# Mutating a minibinder against a Paenibacillus tail assembly chaperone

Target sequence: MTTKFDVKALREKALQTDDIKHGSVYVEEWDAEFPVRSLSGKGLKDVLTKSKNAKGERDEIRMSLLAAIVGCADETGTRVFDDTDLAVFESDSKSAAPILKIGKAVLELSALSDGAKADAKKS

Starting binder, 68 residues: SSSAASNLSEVEQFILFLYLLRIIKEELEEEDREARGGRPATEAEKMAVFFRAMRRAWDAVDDFLENN

Modelled complex:
Amino acid sequence: MTTKFDVKALREKALQTDDIKHGSVYVEEWDAEFPVRSLSGKGLKDVLTKSKNAKGERDEIRMSLLAAIVGCADETGTRVFDDTDLAVFESDSKSAAPILKIGKAVLELSALSDGAKADAKKS
Amino acid sequence: SSSAASNLSEVEQFILFLYLLRIIKEELEEEDREARGGRPATEAEKMAVFFRAMRRAWDAVDDFLENN
């Protein structure tokens, strides 16, 4: 009769809880601070599906660029860049280093640990 | 589906990659710090370590898939 778990209440808590991690990264080359957030389930899928090269191989640079485009967003989820900017960042007109800093920050936030080591580095 | 843990979906592989990326990055950062002897890392050095970690994390995912 008594259940240890209330399935309906647990579903509602999981769906309503904002579990996206947020942060920022200063991009020295652009003299600007950019908001970053961890990749959602949709964001992971978007990055994964678009990051493979023409041979179907994983492309770490493209993956980092896509992580930046998808995950560079404010606390409401409004993105700074959009998908068409990938071609710009892969072109000869833009340095890779600044946008890759943003991609790195997004991927670090998206790692499956709670970020305890990042906090320890601050101290 | 294949036998229980031997084949990962692409999403599961990416999640495993992120887990390994954090571990390997921390290890490579420590090694790089020791090699620098206390000199602060430049941004280029931090990025190089990060991409080295990404490559090794993907290699580890591939090794796991090969052996399972």
């Amino acid at each position: 009769m008594t259940t240890k778990f209330d399935v309906k209440a647990l579903r509602e808590k999981a769906l309503q809880t904002d579990d996206i991690k947020h942060g920022s990264v200063y991009v020295e080359e652009w003299d600007a601070e950019f908001p970053v957030r961890s990749l959602s389930g949709k964001g992971l899928k978007d990055v994964l599906t678009k990051s493979k090269n023409a041979k179907g191989e994983r492309d770490e640079i493209r993956m980092s660029l896509l992580a930046a485009i998808v995950g560079c967003a404010d606390e409401t989820g409004t993105r700074v860049f959009d998908d068409t900017d990938l071609a710009v960042f892969e072109s000869d007109s833009k340095s890779a280093a600044p946008i890759l800093k943003i991609g790195k920050a997004v991927l670090e936030l998206s790692a499956l640990s709670d970020g305890a080591k990042a906090d320890a580095k601050k101290s | 589906s294949s036998s229980a843990a031997s084949n990962l979906s692409e999403v599961e592989q990416f999640i495993l990659f992120l887990y390994l990326l954090r571990i390997i990055k921390e290890e490579l950062e420590e090694e790089d710090r020791e090699a620098r002897g206390g000199r602060p890392a430049t941004e280029a050095e931090k990025m190089a370590v990060f991409f080295r970690a990404m490559r090794r994390a993907w290699d580890a995912v591939d090794d796991f898939l090969e052996n399972n």

The site was mostly helical, with the target's hydrophobic L44, L48, M63, L100 and L107 set among charged residues such as K52, R58, E60, K104 and E108. The binder faced it with its second and third helices. All structures and effects on binding here were computed, not measured, and reflect how a model judged the interface.

Round 1. Following E10Y, the target was predicted to be bound less well than by the starting design. The binder's E10 had rested against the target's L48 and formed a salt bridge with its K52. The variant could not be placed with confidence, perhaps because tyrosine gave up that charge pairing.

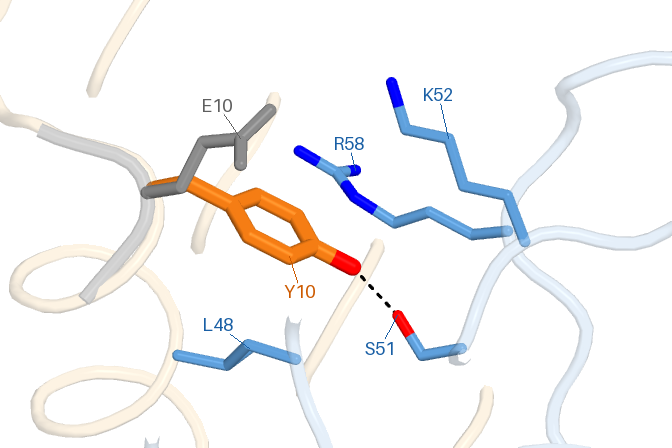
E10Y near the target's L48, S51, K52 and R58, with the old side chain gray, the new one orange and target residues blue. Only one of the repeated predictions is pictured each time, with dashes for its possible hydrogen bonds; the text goes by what most predictions agree on, which may be fewer bonds.

Round 2. Carrying L18V, the binder formed a weaker predicted interaction than the starting design. L18, in helix 2, had touched the target's S110, and the variant had no reliable pose. Valine branches at its beta carbon, which may have suited this helical position poorly.

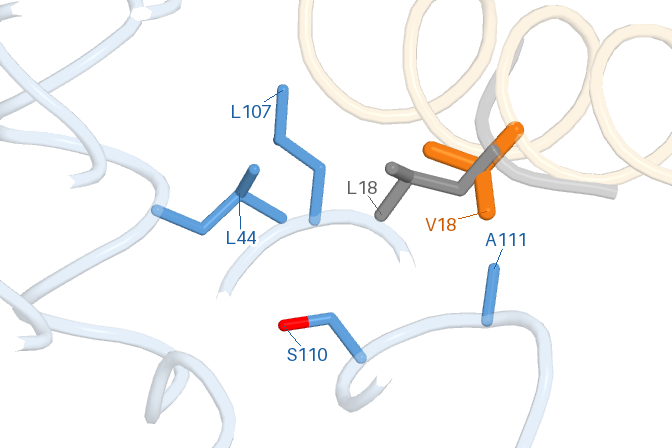
L18V with the target's L44, L107, S110 and A111.

Round 3. Per the model, F14Y, E43H, M54S and W58Y together probably impaired recognition severely. F14 had met the target's L44, V47 and M63, M54 its E60 and L107, and W58 its R58, E60 and M63; E43 had no steady partner. No trustworthy pose emerged. Adding hydroxyls at three packing positions may have been costly, but no single mutation could be blamed.

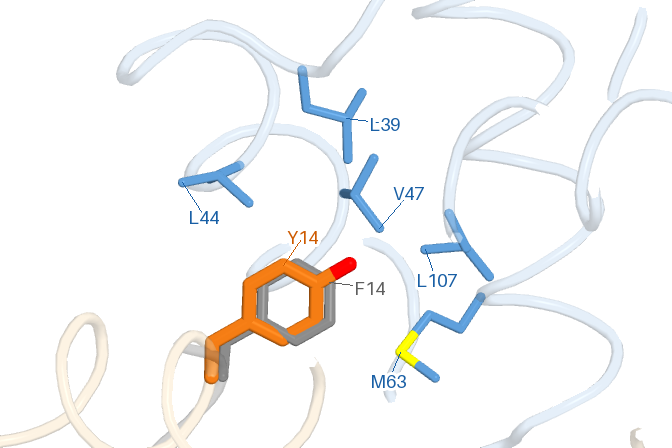
F14Y, laid onto the earlier pose, with the target's L44, V47, M63 and L107.

Round 4. Carrying K25M, E43D and W58F, the binder was greatly impaired in predicted binding relative to the starting design. Its placement was uncertain. Methionine could not keep K25's salt bridge to the target's E108, and phenylalanine offered a smaller ring than W58; either loss may have mattered.

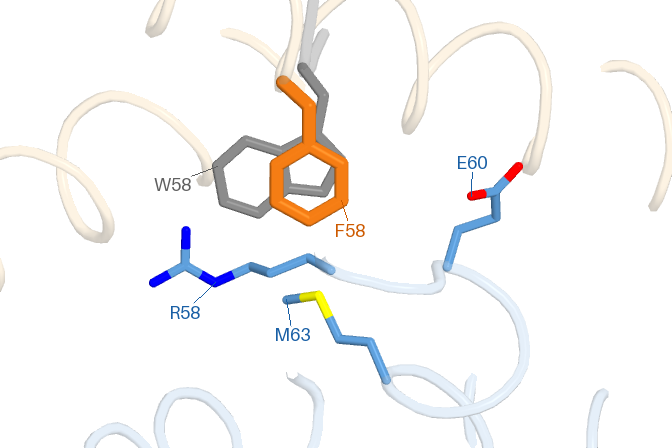
W58F with the target's R58, E60 and M63.

Round 5. Following E26W, F50E and W58Y, modelled binding fell far below that of the starting design, with no dependable pose. E26 had made no lasting contact, but F50, in helix 3, had lain against the target's K104 and L107. Glutamate there would bring a charge beside a leucine and near the target's E108, a plausible cost, though W58 also changed.

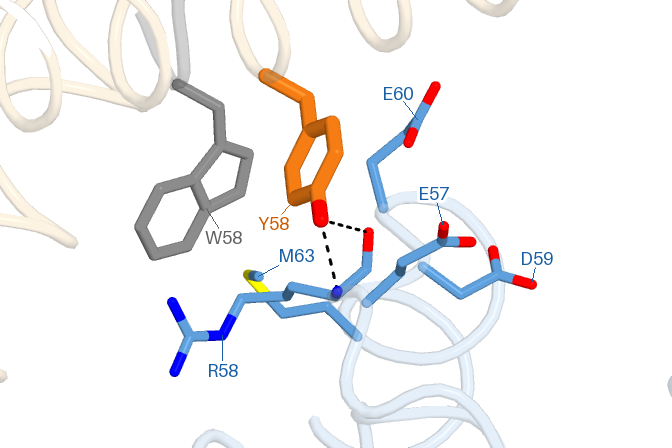
W58Y with the target's R58, D59, E60 and M63.

Round 6. Carrying R55Y, the binder formed a predicted interaction that about matched the starting design's. R55 had only grazed the target's E60. Tyrosine packed against it, while the binder's F51 lost its own contact there, so the exchange may have cancelled out. The mutation was not kept.

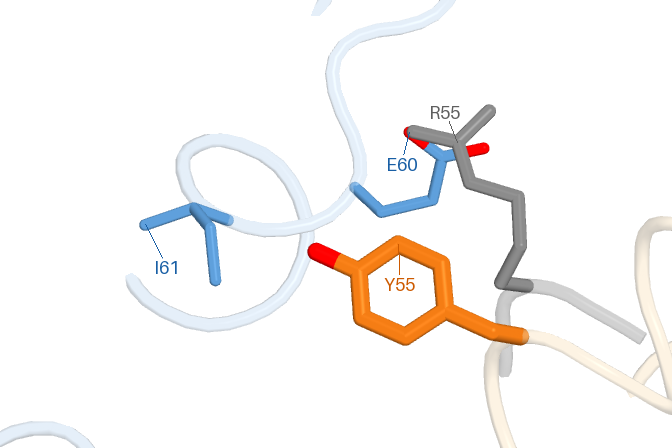
R55Y with the target's E60 and I61.

Round 7. Per the model, E26R probably left recognition intact. Neither side chain touched the target consistently, which may explain why reversing the charge mattered so little. The starting sequence remained the best design so far.

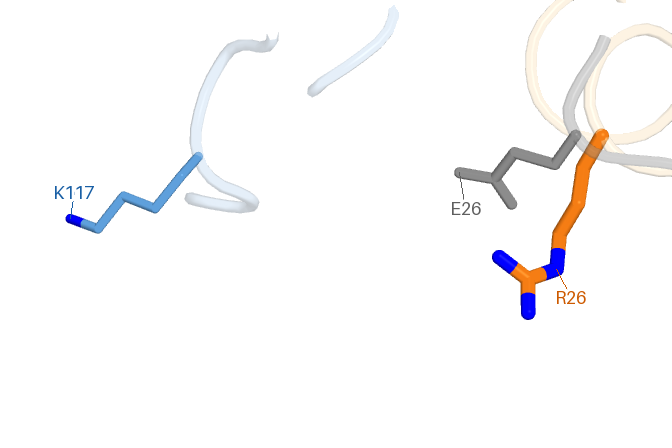
E26R with the target's K117.

Round 8. Carrying M47L and M54F, the binder was improved in predicted binding over the starting design. L47 kept methionine's contacts with the target's L100, K101 and K104 and added A97. F54 kept the target's E60 and L107 and added M63, although the binder's F51 lost the target's E60 and I61. Fuller hydrophobic packing probably helped. Both mutations were carried forward, their shares unknown.

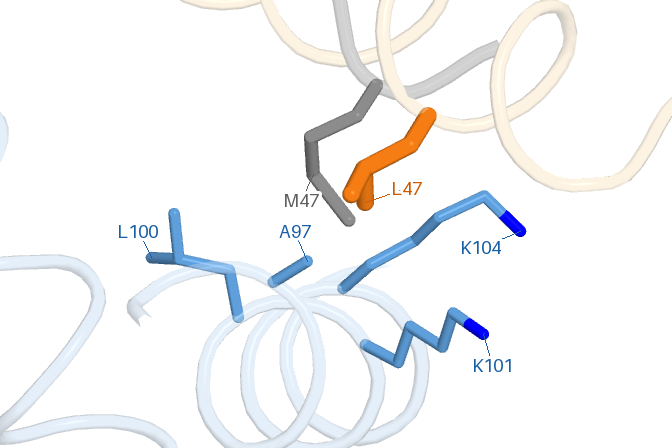
M47L with the target's A97, L100, K101 and K104.

Round 9. Following F14M and K25R, the target was expected to be bound far less well than by the best design so far. F14 had by now spanned the target's L44, V47, L48, M63 and L107, and K25 had still paired with its E108. The pose became unreliable. Arginine retained the charge, so losing the broad ring seemed the likelier cause, though neither mutation was tested alone.

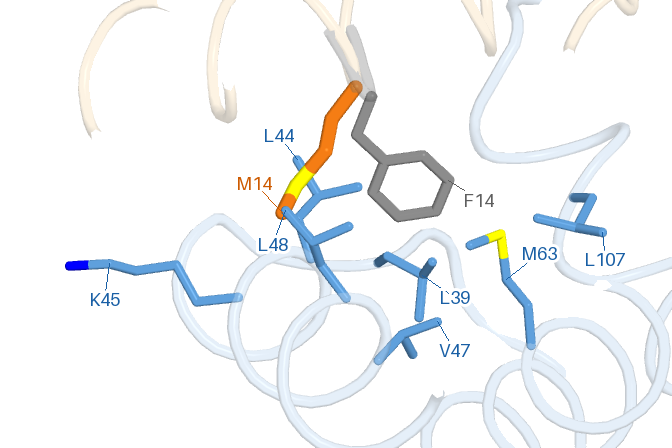
F14M, laid onto the earlier pose, with the target's L44, V47, L48, M63 and L107.

Round 10. Carrying F50Y, the binder formed a much weaker predicted interaction than the best design so far. F50 had been seated against the target's K104, L107 and E108. One added hydroxyl was enough to leave the pose unresolved, suggesting a snug site with no room or partner for it.

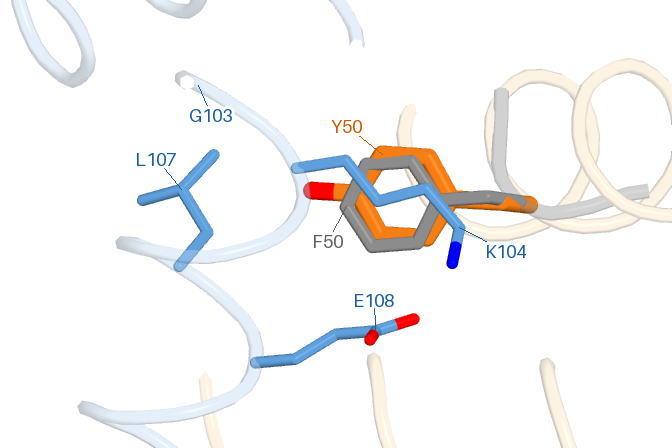
F50Y with the target's G103, K104, L107 and E108.

Round 11. Per the model, L21Y, R22H, F50E and F54V together probably impaired recognition heavily. L21 had only brushed the target's L107, and R22 its A111 to S113. F50 and F54 had both packed against the target's L107, so removing the two rings may explain why no convincing pose was found.

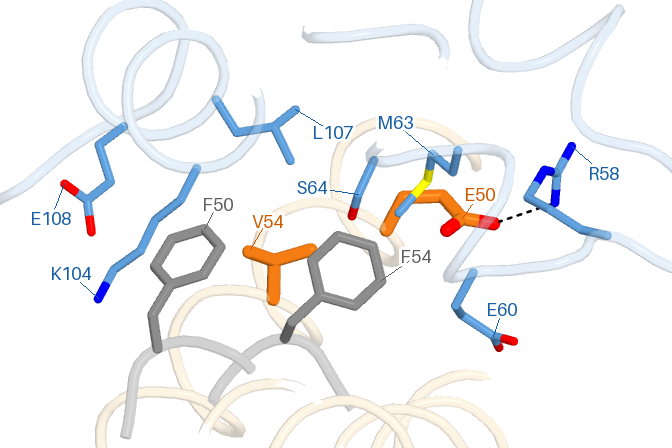
F54V and F50E with the target's E60, M63, K104, L107 and E108.

Round 12. Carrying R55H, the binder was improved in predicted binding relative to the best design so far. Where arginine had scarcely reached the target's E60, histidine both packed against it and formed a hydrogen bond. Tyrosine had packed there without benefit in round 6, so a compact, well-placed donor was probably what counted. H55 was kept.

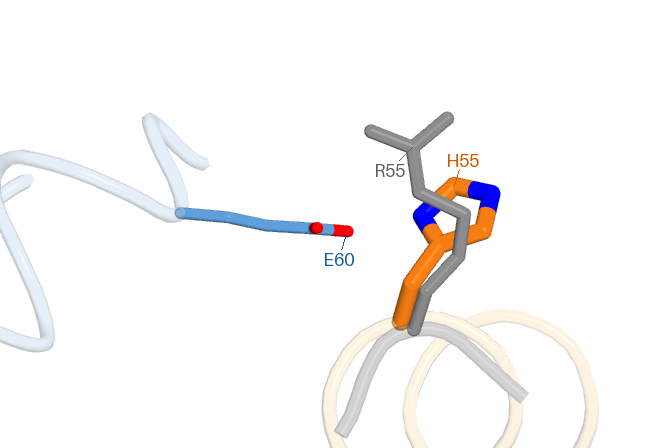
R55H with the target's E60.

Round 13. Following L21R, E43L and F50Y, modelled binding was far poorer than for the best design so far, and the pose was in doubt. L21 and E43 had made only glancing contact with the target's L107 and K101, respectively. F50Y, at the ring beside the target's K104, L107 and E108, had been very costly alone and could have accounted for the result.

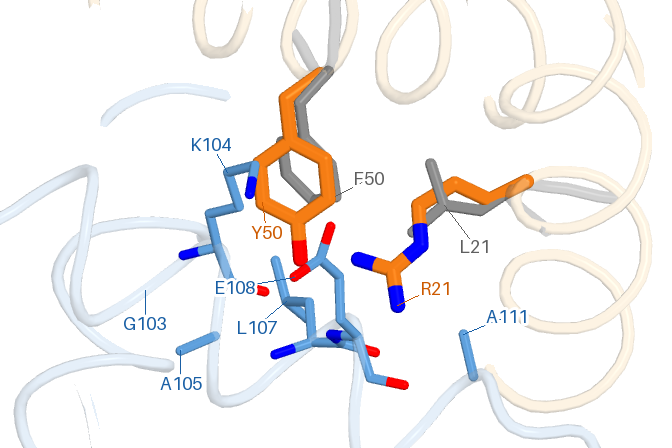
F50Y and L21R, laid onto the earlier pose, with the target's K104, L107, E108 and A111.

Round 14. Carrying L47M, F50S, F51H and F54I, the binder formed a far weaker predicted interaction than the best design so far. L47M merely restored the starting residue, but the others replaced three phenylalanines, including F51 against the target's S64 and L100. Stripping so much nonpolar surface from helix 3 probably explained the lack of a firm pose.

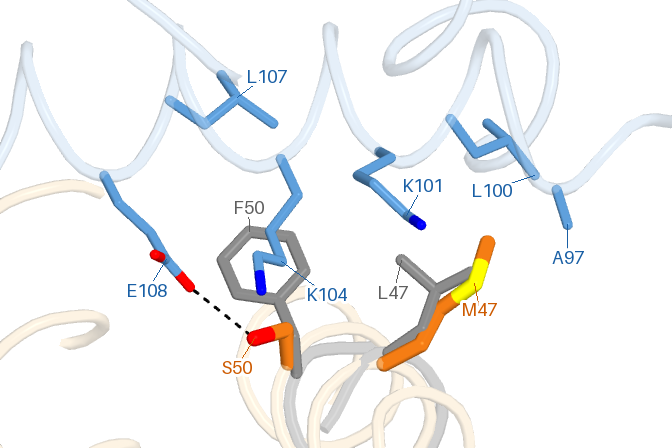
L47M and F50S with the target's A97, L100, K101, K104 and L107.

Round 15. Per the model, L8M, L18A and L20N together probably enhanced recognition, and all three were kept. Binder positions 8, in a loop, and 20 had no steady target contact before or after. A18 retained the target's A111 but lost its S110. Elsewhere, the binder's F51 reached the target's K104, and the binder's E29 no longer lay near the target's like-charged E108. Small, helix-favoring alanine may have let the binder settle differently where valine had not, but its effect was not isolated.

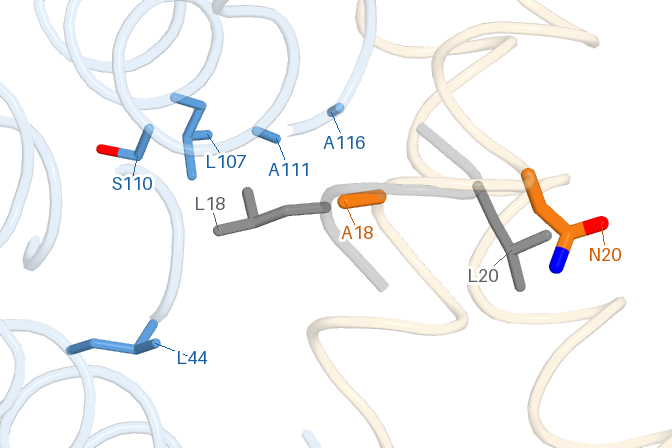
L18A and L20N with the target's L44, L107, S110 and A111.

Round 16. Carrying L21R, F50T and F54M, the binder was sharply impaired in predicted binding against the best design so far, with no settled pose. L21 had by now packed against the target's L112, and both rings against its L107. Methionine had served at binder position 54 originally, so the polar replacements for F50 and L21 were likelier causes.

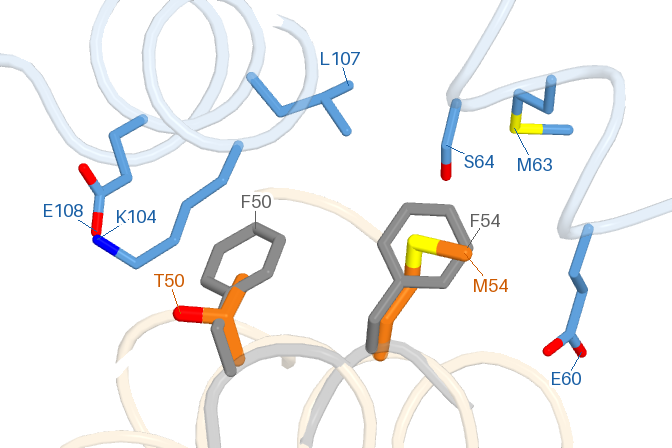
F54M and F50T, laid onto the earlier pose, with the target's E60, M63, K104 and L107.

Round 17. Following V11E, F51Y, R56Q and D63E, the target was predicted to be bound better than by the best design so far. E11 turned valine's simple contact with the target's K45 into a salt bridge. Y51 kept phenylalanine's packing against the target's S64, L100 and K104, adding hydrogen bonds to S64 and the backbone of the other two. Binder positions 56 and 63 still had no steady contact, and the binder's L47 lost the target's L100. The new polar bonds probably drove the gain, and all four mutations were kept.

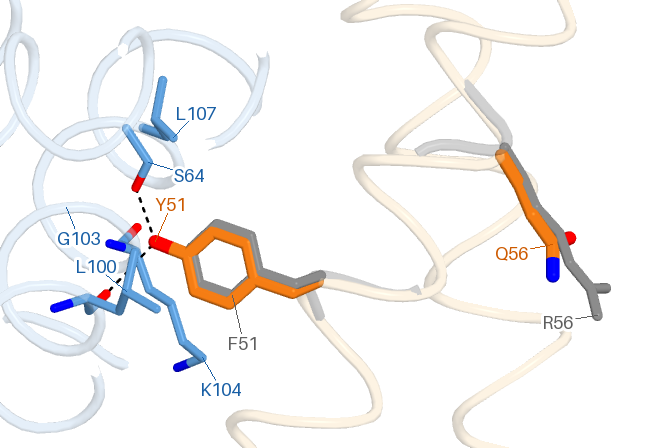
F51Y and R56Q with the target's S64, L100, G103 and K104.

The round 17 design was the best overall, with a confidently modelled interface and far better predicted binding than the start.

Final sequence: SSSAASNMSEEEQFILFAYNLRIIKEELEEEDREARGGRPATEAEKLAVFYRAFHQAWDAVDEFLENN

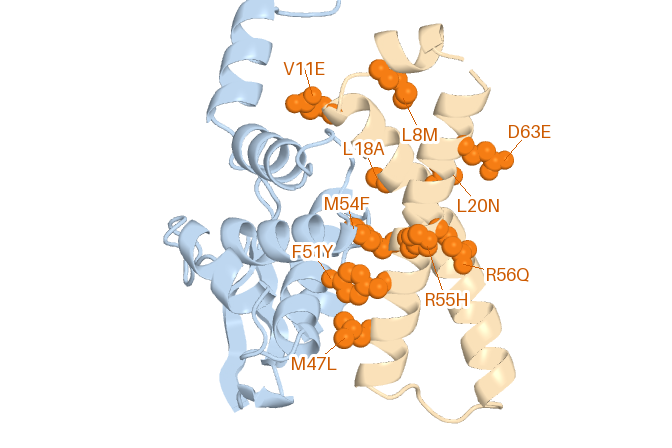
The final complex, with the target pale blue, the binder pale orange and side chains that differ from the start as orange spheres.

For this target, the predictions favored an aromatic core: binder F14 against the target's L44 and L48, F50 and F54 around its L107, and W58 across its R58, E60 and M63. The evidence was firmest for F50, since F14 and W58 were only replaced alongside other residues. Leucine at binder position 47 and alanine at 18 accompanied predicted gains.

Around that core, the predictions favored polar groups with definite partners: binder E10 with the target's K52, E11 with its K45, Y51 with its S64 and nearby backbone, H55 with its E60, and D62 with its R58. They argued against tyrosine at binder position 10, valine at 18, and stripping rings from the core. Above all, they disfavored polar groups at binder position 50, where even the hydroxyl that appeared to suit neighboring position 51 carried a large predicted cost.